# Antibody edits at the bS6 interface

The target is the small ribosomal subunit protein bS6 from Bacteria.

Target sequence: MTKRRKKLKNYEVLTVFKASLDADEIDKNLSKIEENVNKFEGKIVKVEKIGRKKLAYDIQKFSDGYFVNQIVALPAEKVKEFRRMLKLNDNILRIMLLDITEKAAV

Starting design, VH and VL, each numbered sequentially: VH: EVQLQQSGAELVRAGSSVKMSCKASGYTFTDYHMNWVKQRPGQGLEWIGYIIPDNGDTKYNEKFKGKTTLTVDKSSSTAYMQLRSLTSEDSAVYFCARSFSRPLRGALGYWGQGTTLTVSS VL: DISMTQGTSSLSARLGDRVTISCRASQDIRKRLNWYQQKPDGTVSLLIYYADSLLSGVPSRFSGSGSGTDYSLTISTLEQEDIATYFCQQDYSGPLTFGGGTKLEIK

The predicted pose of the binder on its target:
Amino acid sequence: MTKRRKKLKNYEVLTVFKASLDADEIDKNLSKIEENVNKFEGKIVKVEKIGRKKLAYDIQKFSDGYFVNQIVALPAEKVKEFRRMLKLNDNILRIMLLDITEKAAV
Amino acid sequence: EVQLQQSGAELVRAGSSVKMSCKASGYTFTDYHMNWVKQRPGQGLEWIGYIIPDNGDTKYNEKFKGKTTLTVDKSSSTAYMQLRSLTSEDSAVYFCARSFSRPLRGALGYWGQGTTLTVSS
Amino acid sequence: DISMTQGTSSLSARLGDRVTISCRASQDIRKRLNWYQQKPDGTVSLLIYYADSLLSGVPSRFSGSGSGTDYSLTISTLEQEDIATYFCQQDYSGPLTFGGGTKLEIK
């Protein structure tokens, strides 16, 4: 209790955005994600804009997506709500979220 | 929670200089731009510039170049604004304001309470 | 510099009214427009970024719209606590510039 809170876990979050978004629209969506993470008492640790890539199959009639990978520290009890908020974002075609806390400790 | 605490009101003579402060807490000080904004009594808002606390780089509104110097002290998480050669036109409330997010640097997400400067002749 | 024009400097409305505040940019700003509220005590808060994105914690009666040069802020049902001055601001091109503000008052 007197140390840094051990209840934060690290997650790798891959987000595939609609390829129709321009650079400013990507930044707006990343800012919304950052706001939500901060609201959940977490922190954006790292952001990697991977860029535009072809999808293995079409999603919502898009054959391409814009891929962003993030490392996010969140309380475990907030992850379900965070995932739900991402799924409600109409600009996101796909999300993949993985607990990497044990990997980050190395 | 993000908090920006600004220094107290100033009453100064024309021709002098003043330096006001903005102490940040509740976030990593070096991760976000710090902006400064001027509001004259009963008037709108004018952007003065920003400073990047990590390296001290600045960007000024051309109108305020030569009038204004922005600095930071990373060890105390404090931003400073110095105004020189004061005139009555410099009488205003001055705000510090942190950028909302790292991608949207020009949206001013968190504001200090303001510092009132009164310049007497 | 991009000038921002709020055509109405003062607006009176009744509690419960729908209120719309307009903002025009001197050129296309591609939705790079933010809205701020300044309460009578001088406190300034960001309400909306990127024309229509509502900050967390801002009441849902606030909404933003617009594109190109024309933007607006709407309060669907005016409440007493909404009495303030509202500023638009562009962040498309430096320097950042604000509209002149619209002071909202109760009739």

Every structure, contact and outcome described here was computed; none was measured in a laboratory.

## CDR-L2 and its framework border

Step 1 combined three VL edits, Y49L + Y50F + L54I. In the starting design, Y50 packed against the target's D24, E25 and K28, Y49 lay only loosely near K28, S31, K32 and E35, and the backbone of L54 made an H-bond to K32. The trio underperformed the starting design by a wide margin in silico, so none of it was kept. The variant had no reliably predicted placement on bS6, leaving no new contacts to interpret. Two of the edits removed a tyrosine hydroxyl, one of them with its ring, but the step could not show which change mattered.

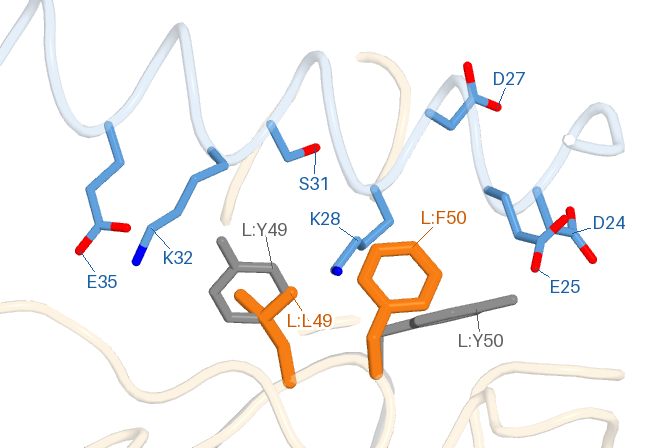
VL Y50F and Y49L, old side chains in gray and new ones in orange, laid onto the earlier design's pose beside target residues D24, E25, D27, K28, S31, K32 and E35 in blue. Here and below, any dashes link polar atoms that lie close in one sampled model; the text follows the consensus of the predictions, so the two can differ.

## CDR-H3 beside the light-chain loops

Step 2 joined VH F100L + S101R with VL R32Q. F100 had packed on the target's E35, S101 had both touched S31 and made an H-bond to it, and R32 had held D24 through a salt bridge and packing. In silico, the combination fell far short of the working design, which stayed unchanged. Its binding pose was not predicted with confidence. R32Q gave up a positive charge facing an acidic residue, a plausible contributor, though the two VH edits were equally open to blame.

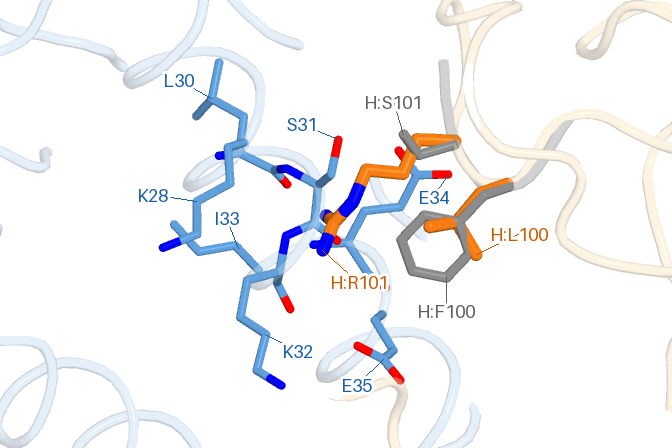
VH S101R and F100L, laid onto the earlier design's pose, with target residues K28, L30, S31, K32, I33, E34 and E35.

Step 3 tested VL L54V alone, at the residue whose backbone had made an H-bond to K32. The edit matched the working design in silico and was not carried forward. V54 kept no steady contact with the target, which suggests that the H-bond to K32 contributed little.

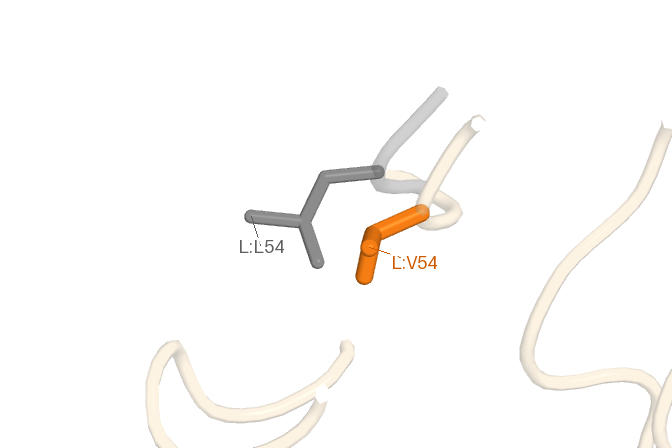
VL L54V, with no target residue close enough to be drawn.

Step 4 paired VH L104Q with VL L54W. L104 had packed against the target's D27, K28 and S31, while L54 offered its backbone H-bond to K32. The pair underperformed by a wide margin in silico and was dropped. Neither new residue could be placed dependably against bS6. Exchanging a greasy side chain for a polar one at VH 104 may have cost packing, but the bulky W54 arrived at the same time, so the cause stayed open.

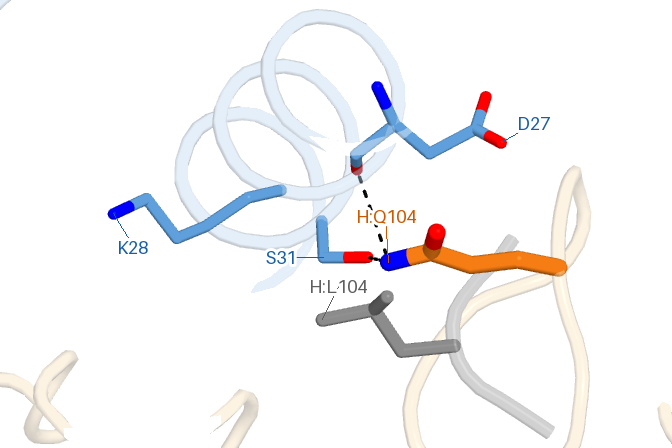
VH L104Q, with target residues D27, K28 and S31.

Step 5 made two aromatic edits, VH L104F + VL Y50W. The residues replaced were L104, packed on D27, K28 and S31, and Y50, packed on D24, E25 and K28. Again the variant trailed the working design by a large distance in silico, and neither edit was retained. No trustworthy pose emerged. Both edits added bulk where the old residues already packed on the target, so crowding is a possible reason, not an established one.

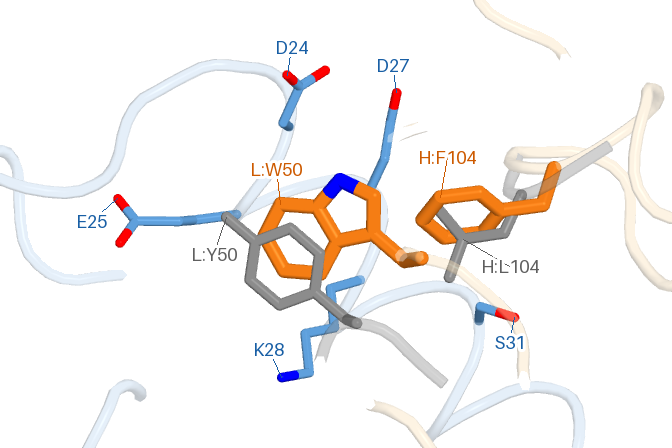
VH L104F and VL Y50W, with target residues D24, E25, D27, K28 and S31.

## The middle of CDR-H3

Step 6 changed one residue, VH P103I. P103 had packed on the target's D27. In silico, I103 performed about as well as P103, and the working design kept its proline. I103 reached L30 as well as D27. Nearby, VH R102 gained packing on E34 and a side-chain H-bond to the backbone of I44, and the backbone of VH L104 gained an H-bond to S31, while VL R32 lost its packing on D24. These gains and the loss may have offset one another.

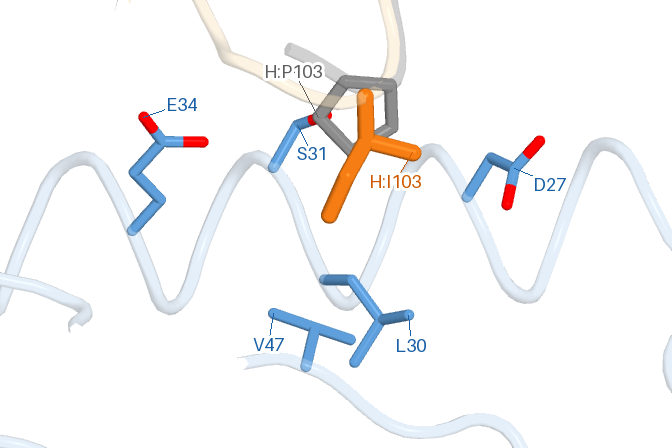
VH P103I, with target residues D27, L30, S31, E34 and V47.

Step 7 put the same VH P103I together with VL Y50E. P103 had packed on D27, and Y50 on D24, E25 and K28. This pair underperformed greatly in silico and was discarded. The prediction gave no dependable contacts for either residue. Because P103I alone had made little difference, the drop pointed to Y50E, which replaced an aromatic ring with a negative charge near the acidic D24 and E25.

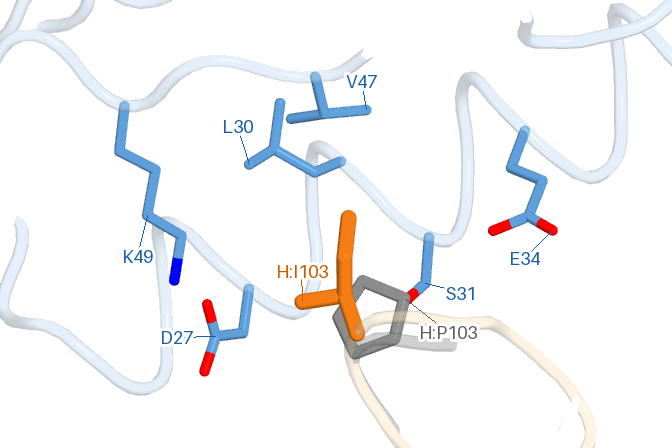
VH P103I in the variant that also carried VL Y50E, with target residues D27, L30, S31, E34, V47 and K49.

Step 8 tried VH R102Y. R102 had met the target through a backbone H-bond to E34. The edit underperformed in silico, and R102 stayed. Y102 kept the same backbone H-bond, so the contacts do not account for the decline.

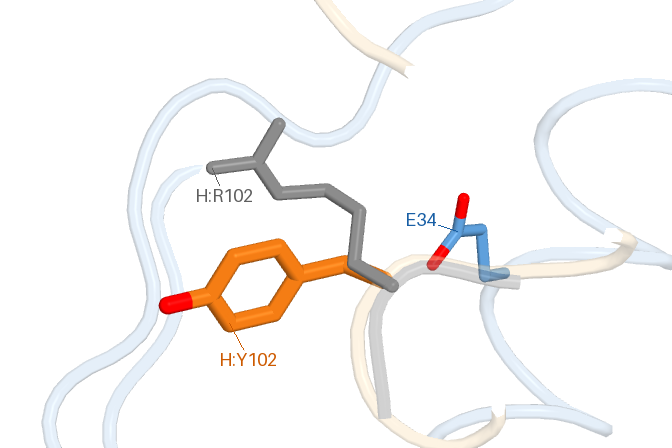
VH R102Y, with target residue E34.

## CDR-L2 and CDR-L1 against the acidic patch

Step 9 returned to VL 50 with a single edit, Y50K, again replacing the tyrosine that packed on D24, E25 and K28. It fell far behind the working design in silico and was not adopted. K50 had no confidently predicted position on the target. A positive charge might have suited D24 and E25, yet it did not make up for the lost aromatic ring, and it would also have sat near the positively charged K28.

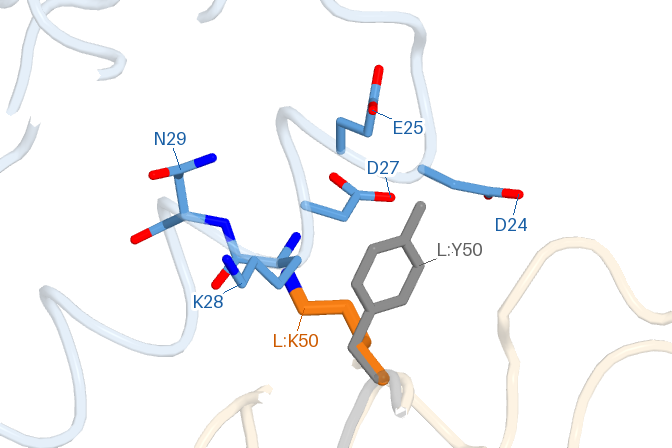
VL Y50K, laid onto the earlier design's pose, with target residues D24, E25, D27, K28 and N29.

Step 10 edited VL R32V on its own. R32 had formed a salt bridge with D24 and packed on it. The variant underperformed by a wide margin in silico, leaving R32 in place. How V32 would meet bS6 could not be predicted reliably. The likely reason is charge: valine cannot form a salt bridge with D24.

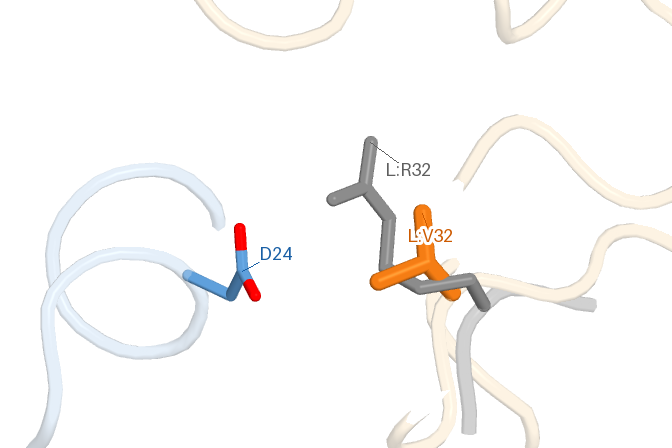
VL R32V, with target residue D24.

Step 11 introduced VL S56M. S56 had touched E35, made a backbone H-bond to it and made a further H-bond to K39. This edit outperformed the working design in silico, and M56 was carried forward. It kept the backbone H-bond and the packing on E35, and its side chain also packed on N36 and K39. The longer, nonpolar side chain probably gained more by packing than was lost with the H-bond to K39. The backbone H-bond from VL L54 to K32 disappeared as well.

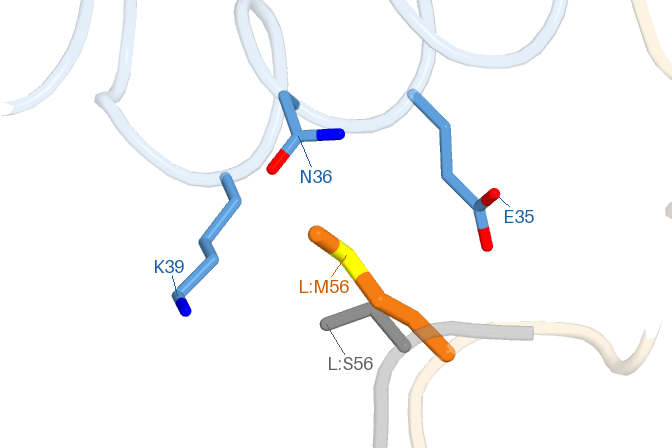
VL S56M, with target residues E35, N36 and K39.

## CDR-H3 with the light-chain border

Step 12 combined VH P103Y with VL Y49F. P103 had packed on D27, and Y49 had made only marginal contact with K28, K32 and E35. The pair outperformed the working design in silico, so both edits were carried forward. Y103 packed on D27 and L30, and F49 packed on K28 and K32. VH F100 also gained packing on S31, while VH R102 gained packing and a salt bridge with E34. Broader aromatic packing is a likely reason, but the two edits were not separated.

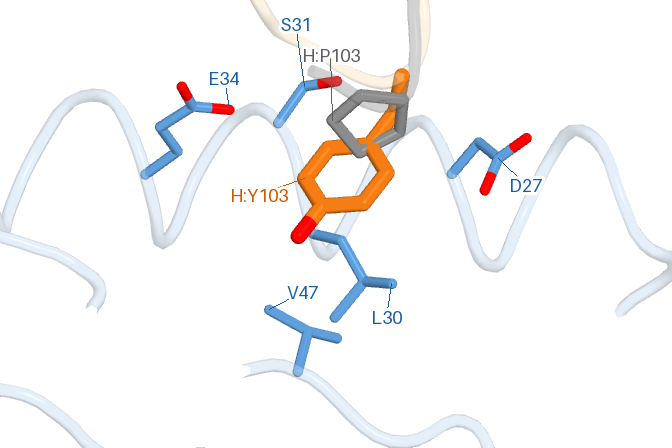
VH P103Y, with target residues D27, L30, S31, E34 and V47.

Step 13 made three edits, VH R102I + A107V and VL L55A. By now R102 had a backbone H-bond, packing and a salt bridge with E34, plus a side-chain H-bond to the backbone of I44. A107 had no steady target contact, and L55 sat only near K32 and E35. Despite the lost charge, the trio outperformed the working design in silico, and all three edits were carried forward. I102 kept its backbone H-bond to E34 and packed on E34 and I44. Y103 gained an H-bond to Q70, whereas VL L54 again lost its backbone H-bond to K32. Nonpolar packing between I102 and I44 may have helped, though the credit cannot be divided.

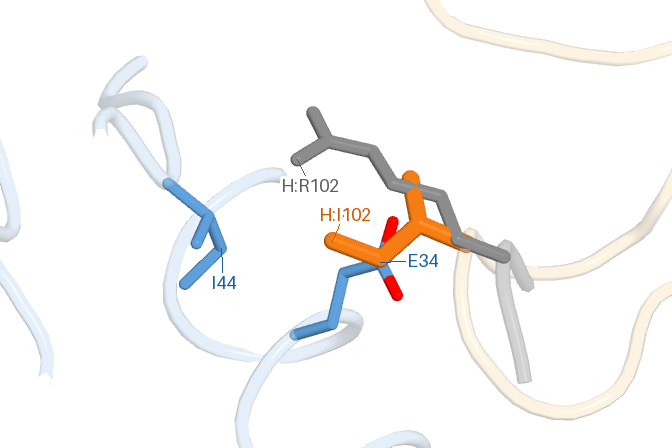
VH R102I, with target residues E34 and I44.

## CDR-H1 on the heavy-chain side

Step 14 joined VH Y32F with VL S53P. Y32 had packed on E34 and made an H-bond to it, while S53 had only a loose contact with K28. The pair underperformed by a wide margin in silico and was rejected. F32 was left with a faint contact to E34, although P53 did pack on K28. VH I102 lost its packing on I44, and VH L104 its packing on K28. Phenylalanine lacks the hydroxyl needed for tyrosine's H-bond, a plausible cause that S53P leaves unproven.

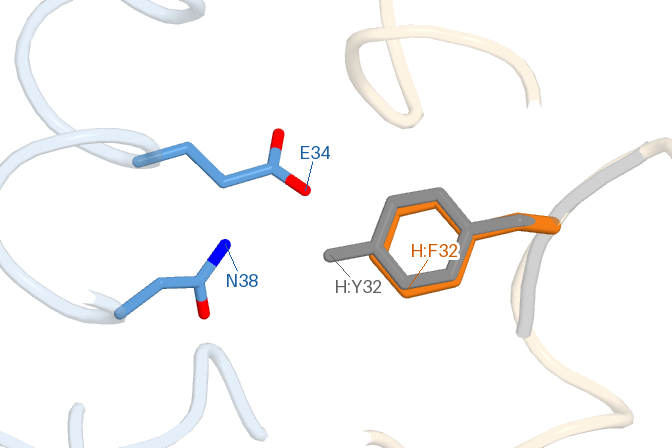
VH Y32F, with target residues E34 and N38.

Step 15 replaced VH D31, which formed a salt bridge with K43, using D31Q. The result was level with the working design in silico, and D31 was retained. Q31 instead made a side-chain H-bond to the backbone of I44. One polar contact appears to have stood in for another.

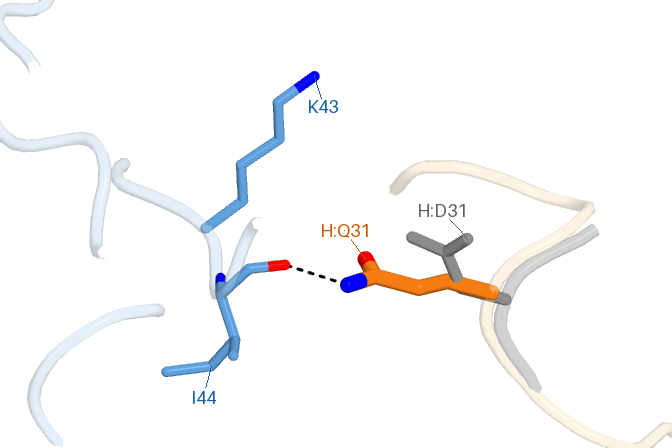
VH D31Q, with target residues K43 and I44.

## CDR-H3, CDR-L1 and CDR-L2 together

Step 16 combined VH L104F with VL R32Y + S53N. L104 had packed on D27, K28 and S31, R32 had packed on D24 and formed a salt bridge with it, and S53 had lain loosely near K28. The trio underperformed greatly in silico, and the working design stood. No new contact could be assigned with confidence. Losing the charge opposite D24 fits the result of R32V alone, but the other edits may have contributed.

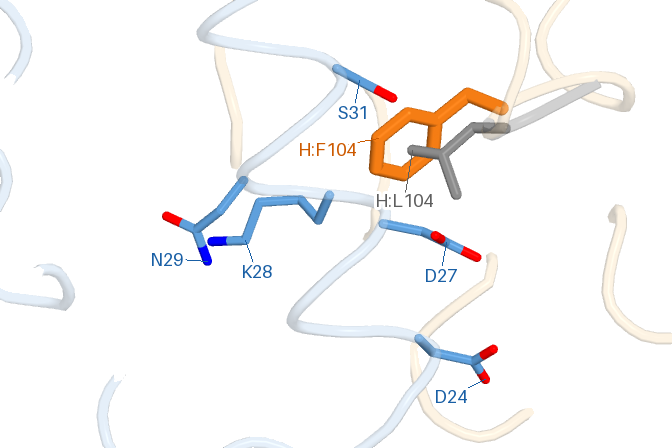
VH L104F, laid onto the earlier design's pose, with target residues D24, D27, K28, N29 and S31.

## The resulting design

The best design was the one reached at step 13, with VH R102I + P103Y + A107V and VL Y49F + L55A + S56M. It outperformed the starting design by a wide margin in silico.

Final design, VH and VL: VH: EVQLQQSGAELVRAGSSVKMSCKASGYTFTDYHMNWVKQRPGQGLEWIGYIIPDNGDTKYNEKFKGKTTLTVDKSSSTAYMQLRSLTSEDSAVYFCARSFSIYLRGVLGYWGQGTTLTVSS VL: DISMTQGTSSLSARLGDRVTISCRASQDIRKRLNWYQQKPDGTVSLLIFYADSLAMGVPSRFSGSGSGTDYSLTISTLEQEDIATYFCQQDYSGPLTFGGGTKLEIK

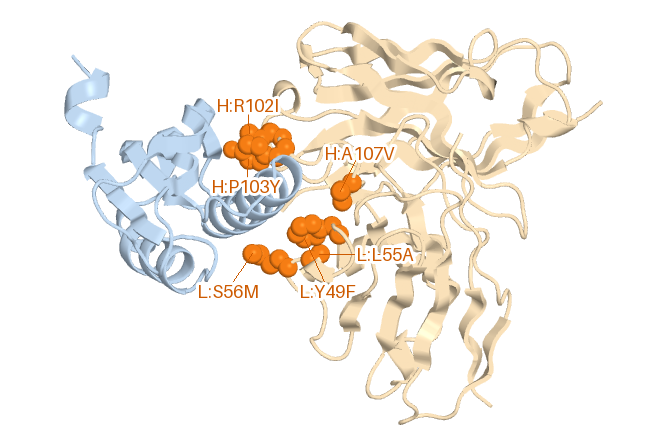
The whole final complex, with the target in pale blue, the binder in pale orange and the side chains that differ from the start as orange spheres.

## What bS6 wants from a binder

The predictions favored a positive charge at VL 32 facing D24, and arginine was the only residue there that held up. They also favored tyrosine at VL 50, beside D24, E25 and K28. Either charge there, E or K, was costly, while F and W failed only in company with other edits.

At VL 56, a long nonpolar side chain that packs along E35, N36 and K39 was preferred to serine. VL 54 tolerated valine, so its backbone H-bond seems dispensable.

On VH, position 103 accepted isoleucine without gain, and tyrosine did well alongside VL Y49F. Position 102 favored isoleucine within a group of edits, while tyrosine alone was worse. Leucine at 104 is the safer choice, since Q and F both failed, though never alone. Tyrosine at 32 also looks worth keeping for E34, with the same caution. Position 31 has more freedom, provided a polar side chain can reach K43 or the backbone of I44.